Designing a helical minibinder against a Mammaliicoccus phosphatase

The site on this Mammaliicoccus phosphatase mixes greasy and charged chemistry. Aliphatic and aromatic side chains lie among acids and bases, spread over strands, loops and helices. A binder has to cover the nonpolar parts without stranding a charge, whether its own or the target's. All structures and binding changes described here come from computation, and none was measured in the lab.

Target sequence, which may be one domain of the protein: MDKVERIIKTIKAEKNRTDKHFKGIEFNIRQNEVVMIFDYDETVNNVKQDPHYIKHNKDPEWLTLEELEKIQQALHEQNIHFIERRDEFM

Starting binder, 87 residues: NHLSPKQWAALQKIIIPILDKIYKKMSDEELEKLRDYSHLMIFILFEMLKDKSLSKFERYNLHDQIYGYLTKIRVIVKVLEERAAQQ

Here is the predicted structure of the unmutated complex.
Amino acid sequence: MDKVERIIKTIKAEKNRTDKHFKGIEFNIRQNEVVMIFDYDETVNNVKQDPHYIKHNKDPEWLTLEELEKIQQALHEQNIHFIERRDEFM
Amino acid sequence: NHLSPKQWAALQKIIIPILDKIYKKMSDEELEKLRDYSHLMIFILFEMLKDKSLSKFERYNLHDQIYGYLTKIRVIVKVLEERAAQQ
């Protein structure tokens, strides 16, 4: 399965998940390197009551700029929330 | 105190092969434990970033630590996937 297709499938699965509340995607962009992070509706209280809650977060993904563009287009088409952070010192 | 994007890219080229060699000597269970710990640390560091009283330097330091843990997860996942492909 193509990497972009796998990632989009994973995001859709996380959106439909009932044991964890998926909030959206954060893209952190440094030069030509992109880290995609899965955001969940996590609080200190949730982690304190069930430390394994964090354990079930999906791993970040490293993307090229081309992959980023394709994924963001798919997220927009499906109304999945995402943000970009382009801090030149991050 | 904080790495520029160029310095970060150069450091990544050095650190990733080192982590790869270290992690290849660890069991799947040890790697999964370290992956879980890394996710927890990233959560904690993002929570610390919500403090509006942080200085610019403190913010940069927290972000650098987050990227450190993100890099660890990157290499752990790579090693685990390579092992799964060898079955």

Each step applies one or more mutations to the current lead, the best design up to that point, and is compared with it. Mutations are always in the binder.

Step 1 is V77Q, in helix 3. For this variant, the interface with the target is predicted to bind no differently. Val77 rests against the target's loop residue Asp59, whereas glutamine only grazes it. Elsewhere, the binder's Tyr67 gains a hydrogen bond to the backbone of the target's Asn28. Close contact at position 77 seems dispensable, and the starting design remains the current lead.

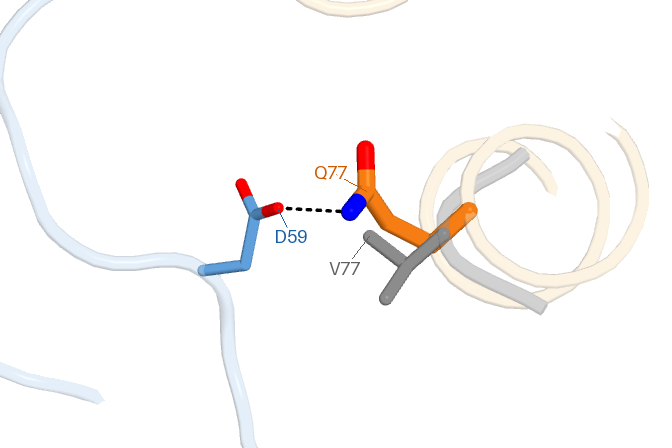
V77Q beside target Asp59, with the old side chain in gray, the new one in orange and target residues in blue. Here and below, any dashes link polar atoms that lie close in one sampled model; some don't hold up in repeat predictions, and the text doesn't count them.

Step 2 tries L40E and F43Y in helix 2 with L70D in helix 3, and predicted binding drops sharply. Before the change, Leu40 skims the target's Val47 and Ile54, Phe43 lies against its Glu42, Thr43, Val44, Val47 and Ile54, and Leu70 covers its Val35, Ile37, Pro60 and Trp62. The variant cannot be placed reliably on the target, so its contacts are unknown. Putting carboxylates against nonpolar surface is a plausible cause, since they are costly to strip of water, but no single mutation can be blamed. All three are dropped.

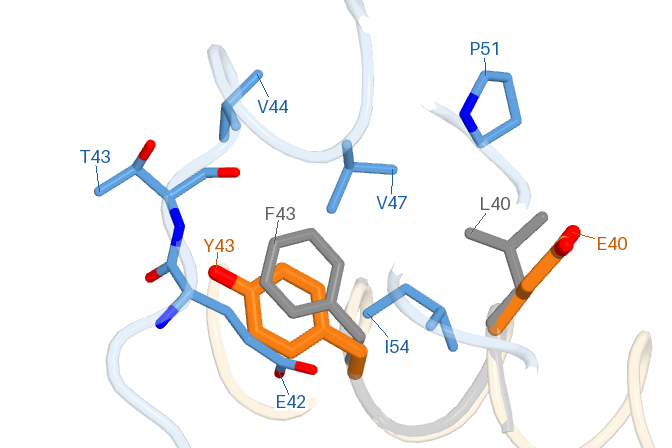
F43Y and L40E, with the variant laid onto the earlier design's pose, near target Glu42, Thr43, Val44, Val47, Pro51 and Ile54.

Step 3 is Y67G, in helix 3. The variant's modelled binding parallels that of the current lead. Tyr67 leans on Arg30 in a target strand, and glycine, having no side chain, keeps no lasting contact. The salt bridge from the binder's Arg74 to the target's Glu33 also disappears. The design appears to depend little on this ring, but the mutation brings no gain and is not kept.

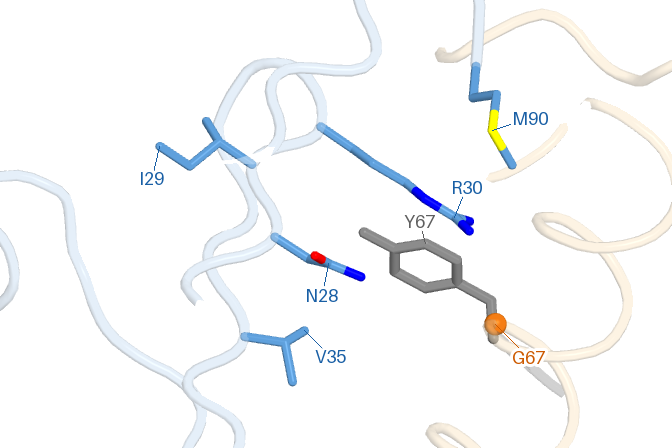
Y67G with target Asn28, Ile29, Arg30, Val35 and Met90.

Step 4 sets L70Q against the current lead, and the two are predicted to be equivalent. Glutamine keeps leucine's contacts with the target's Pro60 and Trp62 but lets go of Val35 and Ile37. The rest of the interface shifts, with the binder's Tyr67 gaining a hydrogen bond to the target's Glu33 and its Phe43 leaving the target's Thr43 and Val44. A neutral, flexible polar side chain seems tolerable here, perhaps because gains elsewhere offset the lost packing. Leucine stays.

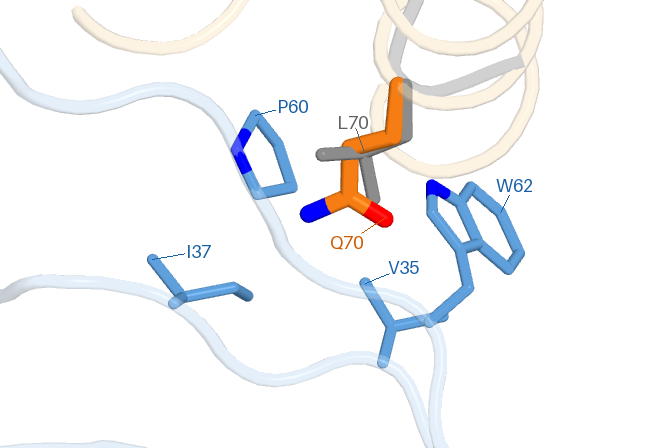
L70Q among target Val35, Ile37, Pro60 and Trp62.

Step 5 makes mutant R74L, in helix 3, and computed target binding is greatly diminished. Arg74 forms a salt bridge with the target's Glu33 and lies against its Trp62. Leucine retains only the tryptophan contact, and the binder's His2 and His63 lose hold of the target's Phe89 and Met90. In this setting leucine gives up a charge pair and finds no new surface in return. That may contribute, although the same bridge vanished harmlessly in step 3, so its loss is not a full explanation. The current lead is unchanged.

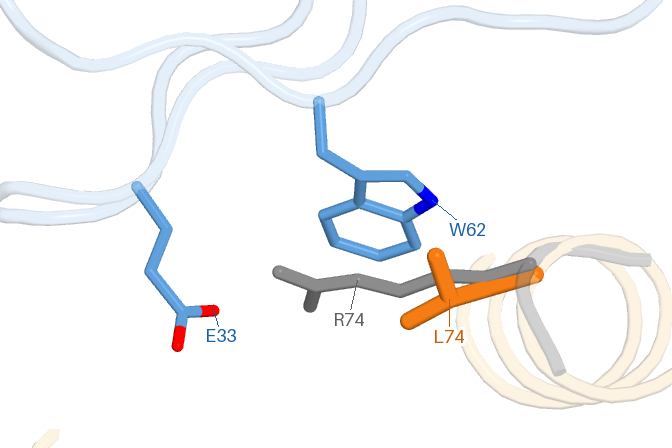
R74L with target Glu33 and Trp62.

Step 6 is H39R, in helix 2. For this variant, the interface is predicted to bind worse. His39 hydrogen-bonds to the target's Asp59. Arginine turns that into a salt bridge, reaches the target's Ile54 and Lys55, and hydrogen-bonds to the Lys55 backbone. Farther away, the binder's His2, Pro5 and His63 lose their contacts with the target's Phe89, Gln31 and Met90. The longer side chain may shift how the binder sits, so that a richer local network does not make a better whole. Histidine is retained.

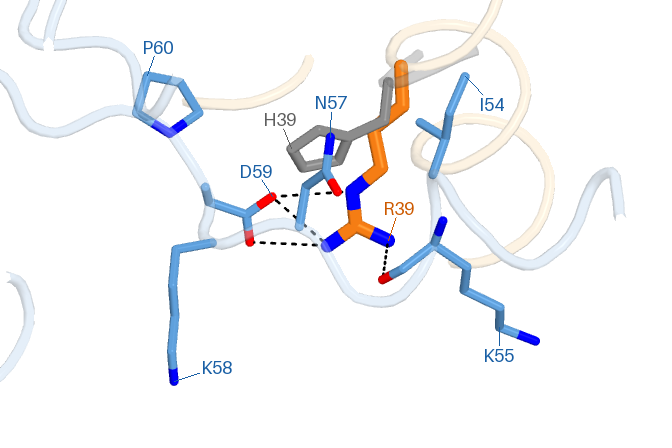
H39R near target Ile54, Lys55, Asn57, Lys58, Asp59 and Pro60.

Step 7 tries R35S, also in helix 2, and binding drops in the model. Arg35 makes a salt bridge with the target's Asp59, which the short, uncharged serine can only brush. The binder's Phe43 also slips off the target's Val44, and its Leu70 off the target's Trp62. The charge pair probably helps hold the binder against this loop and keep the nonpolar contacts seated. Arginine stays.

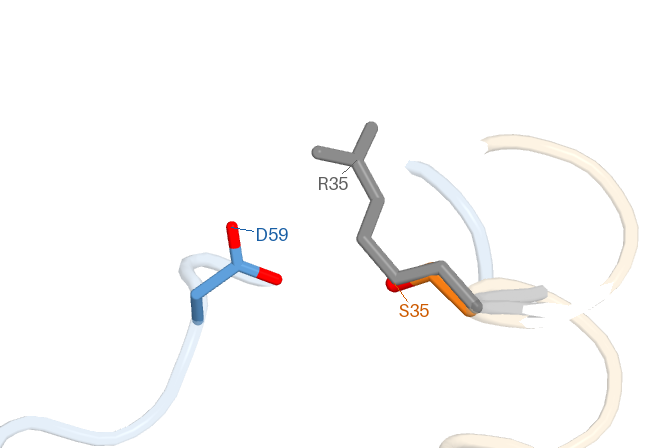
R35S beside target Asp59.

Step 8 is K6E, in helix 1. The variant's expected binding is on a par with the current lead's. Lysine and glutamate alike make only glancing contact with the target's Gln31, so the charge reversal seems to fall outside the working interface. The binder's His2 and His63 again come away from the target's Phe89 and Met90, this time at no evident cost, which suggests those contacts did not decide steps 5 and 6. The mutation is set aside.

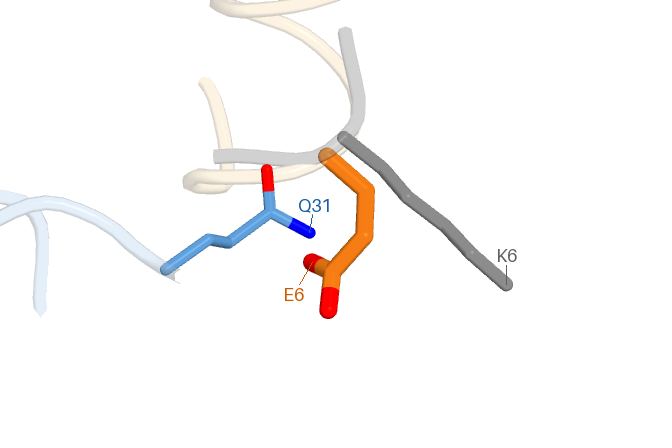
K6E beside target Gln31.

Step 9 compares Y60F, in helix 3, with the current lead, and the prediction is equivalent binding. Tyr60 touches the target's Phe89, and without its hydroxyl the ring meets the neighboring Met90 instead. The binder's Pro5 leaves the target's Gln31, and the salt bridge between the binder's Asp64 and the target's Arg30 is lost. Trading one nonpolar partner for another at the end of the target chain appears to matter little, and the mutation is not adopted.

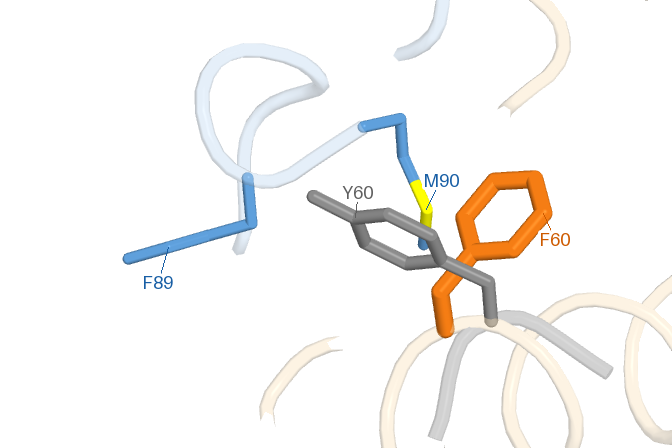
Y60F with target Phe89 and Met90.

Step 10 makes mutant E47A, in helix 2, and modelled target binding is preserved. Glu47 sits against the target's Val44, while alanine has no consistent partner. An acid gains little from touching a valine, which may be why trimming it goes unnoticed. The current lead stands.

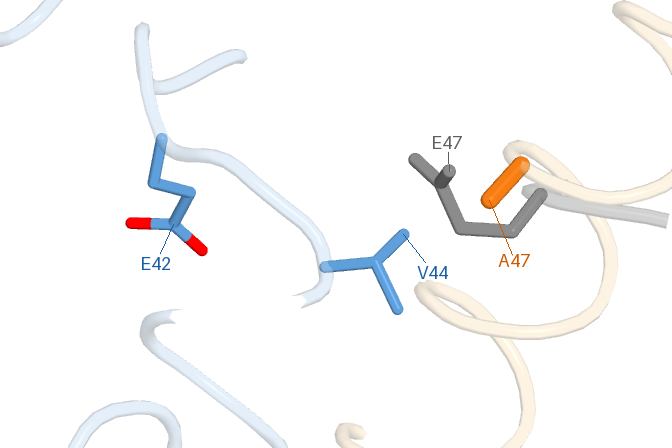
E47A near target Glu42 and Val44.

Step 11 is T71S, in helix 3. For this variant, the interface is computed to bind about as well as before. Thr71 lies just within reach of the target's Trp62, and serine, one methyl group smaller, loses that faint contact. The position looks peripheral, and threonine is left in place.

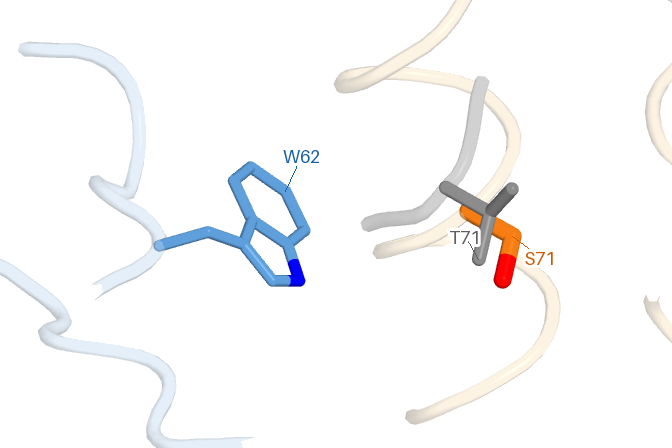
T71S beside target Trp62.

Step 12 tries W8E, F43V and I73M, one in each helix, and predicted binding holds steady. Trp8 hardly reaches the target's Arg30, whereas Glu8 forms a salt bridge with it but comes close to the like-charged Asp87. Val43 keeps only the target's Thr43 from phenylalanine's broad footprint. Met73 adds the target's Trp62 to isoleucine's contacts with Asp59 and Pro60. The binder's Asp36 gains a salt bridge to the target's Lys55, while its His39 and Asp64 lose their polar links to the target's Asp59 and Arg30. Gains and losses may cancel, so this does not prove that Phe43 is unimportant. None of the three is carried forward.

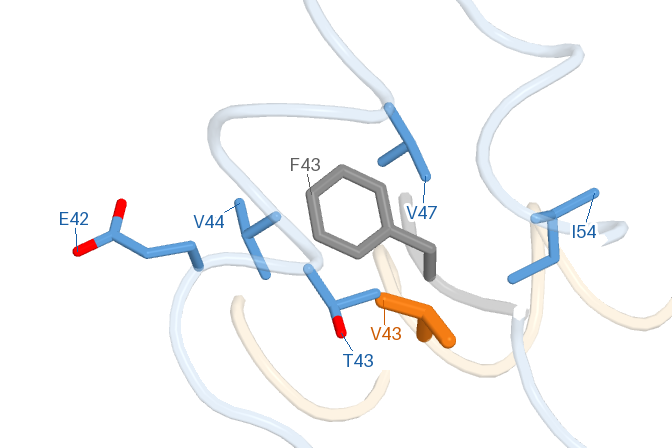
F43V among target Glu42, Thr43, Val44, Val47 and Ile54.

Step 13 combines W8Y, F46K and Y60R, again one per helix. The variant's predicted binding outperforms that of the current lead. Tyr8, like the tryptophan, only skims the target's Arg30. Lys46 exchanges phenylalanine's contact with the target's Ile37 for a salt bridge to Glu26, also on a strand. Arg60 gives up the target's Phe89 and finds no regular partner.

Elsewhere, the binder's His63 moves from the target's Met90 to a hydrogen bond with its Arg85, and the binder's Tyr67 gains a hydrogen bond to the target's Glu33. Better polar pairing with the strands is a reasonable explanation, though the credit cannot be divided among the mutations. All three are kept, and this variant becomes the current lead.

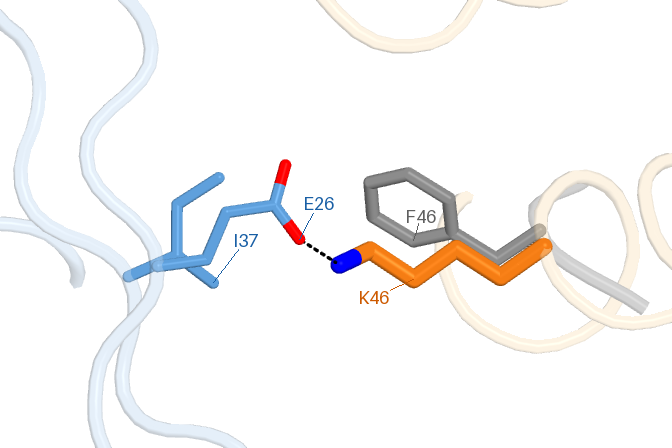
F46K with target Glu26 and Ile37.

Step 14 weighs Y67D against the new lead, and their computed binding is equivalent. Tyr67 now touches the target's Arg30 and Trp62 as well as bonding to Glu33. Aspartate replaces all this with a salt bridge to Arg30, at the price of sitting near the target's acidic Asp87. The binder's Asp64 loses its own bridge to Arg30, and its His63 loses the hydrogen bond to the target's Arg85. The new charge pair seems merely to displace an old one, and tyrosine stays.

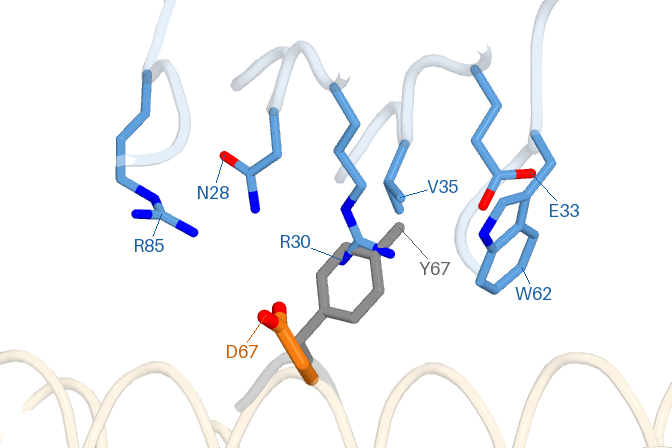
Y67D among target Asn28, Arg30, Glu33, Val35, Trp62 and Arg85.

Step 15 makes mutant F43Y, this time alone, and target binding is predicted to be preserved. The ring still lies against the target's Glu42, Val47 and Ile54. It gives up Thr43 and Val44 and gains a hydrogen bond to the Glu42 backbone, apparently an even trade. This points suspicion in step 2 toward the acidic mutations, although the background has since changed. Phenylalanine is retained.

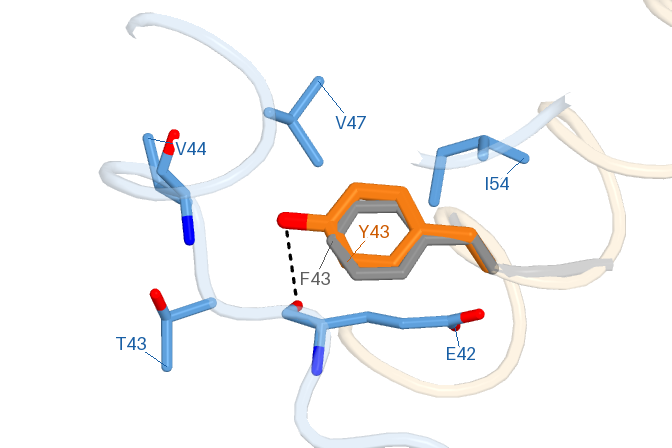
F43Y among target Glu42, Thr43, Val44, Val47 and Ile54.

Step 16 is L70I. For this variant, the interface is predicted to bind far worse. Isoleucine meets the same target residues as leucine, namely Val35, Ile37, Pro60 and Trp62, and the binder's Tyr67 even picks up the target's Val35. These contacts do not explain the loss. Since glutamine was tolerated in the starting design, shape is a likelier cause than polarity: isoleucine branches next to the backbone and may fit awkwardly. The mutation is discarded.

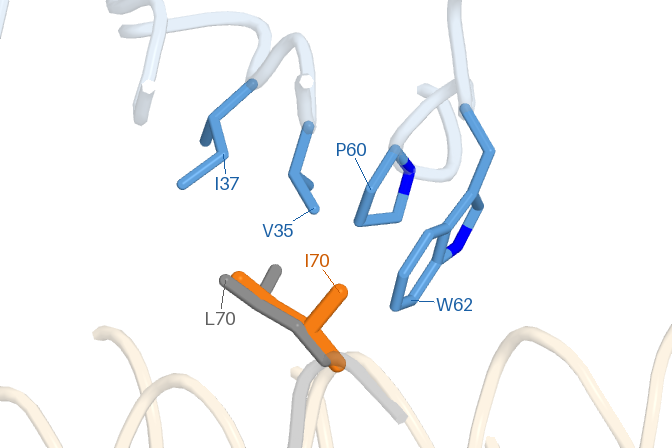
L70I among target Val35, Ile37, Pro60 and Trp62.

Step 17 tries K46R, R60M and R74V together, and modelled binding falls steeply. Arg46 keeps the salt bridge to the target's Glu26 and adds one to Asp39. Met60, unlike the arginine, settles against the target's Phe89 and Met90. Val74 loses the bridge to the target's Glu33 and touches Pro60 and Trp62, while the binder's Tyr67 and Leu70 both leave Trp62. Poorer coverage of that ring might contribute, but the mutations are not separated and the cause is uncertain. The current lead is unchanged.

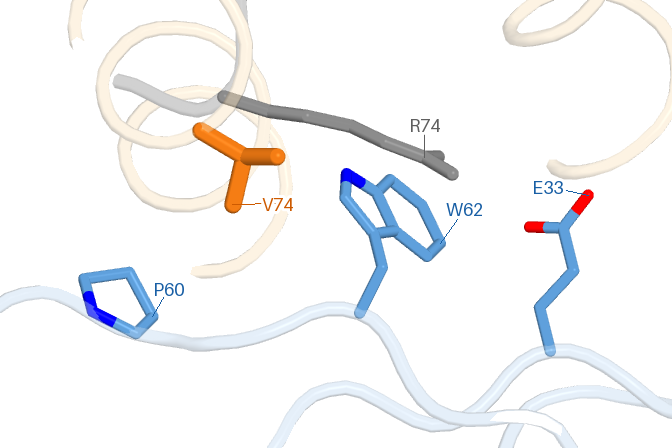
R74V with target Glu33, Pro60 and Trp62.

Step 18 combines L40F, R74W and V77I. The variant's expected binding falls far short of the current lead's. Phe40 makes firmer contact with the target's Val47 than leucine did, and Ile77 meets the target's Asp59 just as valine did. Trp74 touches only the target's Trp62, without the bridge to Glu33, and the binder's Tyr67 leaves Trp62. As in step 5, position 74 loses its charge pair without gaining a partner, though either of the other mutations could be at fault. None is kept.

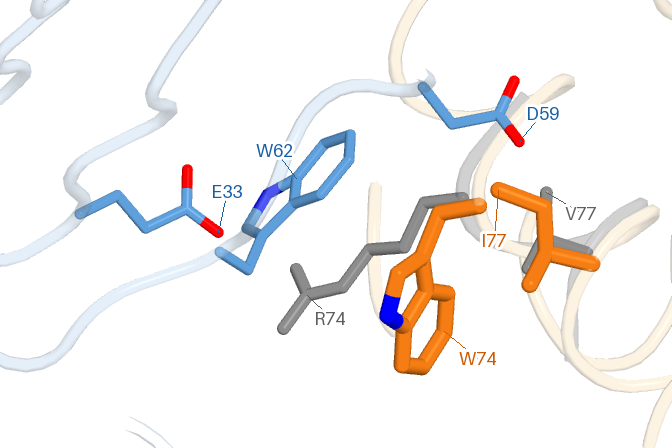
R74W and V77I with target Glu33, Asp59 and Trp62.

Step 19 sets R74L against the current lead, which now carries the step 13 mutations, and predicted binding is stronger. The salt bridge to the target's Glu33 goes, but this time leucine nestles against Val35, Pro60 and Glu61 as well as Trp62. The binder's Tyr67 shifts from the target's Trp62 to Val35, and its Leu70 releases both. Leucine probably pays off here because it reaches a broader surface while Tyr67 still offers Glu33 a hydrogen bond. The mutation that was predicted to be very damaging in step 5 is kept in this background.

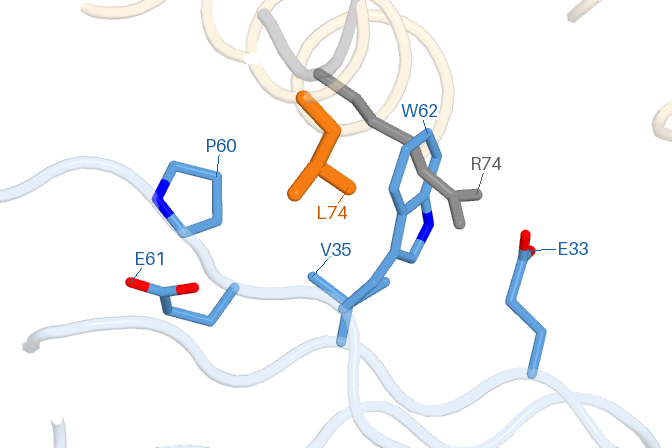
R74L among target Glu33, Val35, Pro60, Glu61 and Trp62.

The best design overall is the step 19 variant, carrying W8Y, F46K, Y60R and R74L. It is predicted to bind far better than the starting design, and its interface is modelled with confidence.

Final sequence: NHLSPKQYAALQKIIIPILDKIYKKMSDEELEKLRDYSHLMIFILKEMLKDKSLSKFERRNLHDQIYGYLTKILVIVKVLEERAAQQ

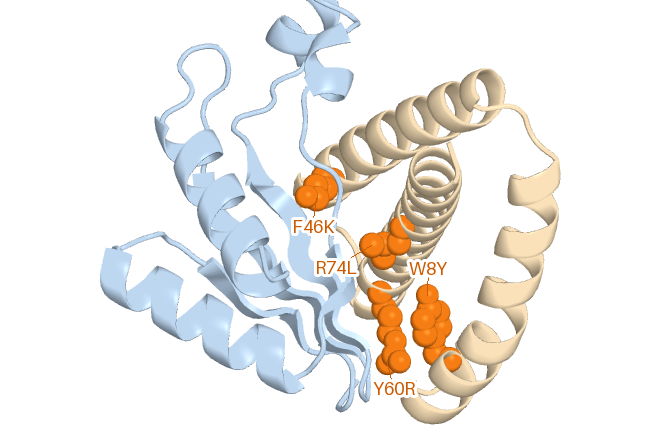
The whole final complex, with the target in pale blue, the binder in pale orange and the side chains that differ from the start as orange spheres.

The predictions favor a binder whose helix 3 covers the target's Val35, Ile37, Pro60 and Trp62 with well-shaped aliphatic side chains. Leucine suits position 70, where isoleucine and the combination containing aspartate fare badly. Ile73 lies alongside, against the target's Asp59 and Pro60. Leucine is favored at 74 only in the background with W8Y, F46K and Y60R, and variants containing valine or tryptophan there are strongly disfavored.

On helix 2, the predictions favor Arg35 and His39 as partners for the target's Asp59, over serine at 35 or a longer arginine at 39. Phenylalanine or tyrosine at 43 covers the patch around the target's Val47 and Ile54, though valine is tolerated in one combination. In the final model the binder's Asp36, His63, Asp64 and Tyr67 add polar links to the target's Lys55, Arg85, Arg30 and Glu33, respectively. Lys46 belongs to the favored set, but its bridge to the target's Glu26 is not among the final contacts, so its role remains uncertain.

Binder positions 6, 47, 67, 71 and 77 accept the single substitutions tried with little predicted effect. The modelling argues against placing acids on the nonpolar patches, assuming that extra contacts mean tighter binding, or expecting a mutation to behave the same way in every background.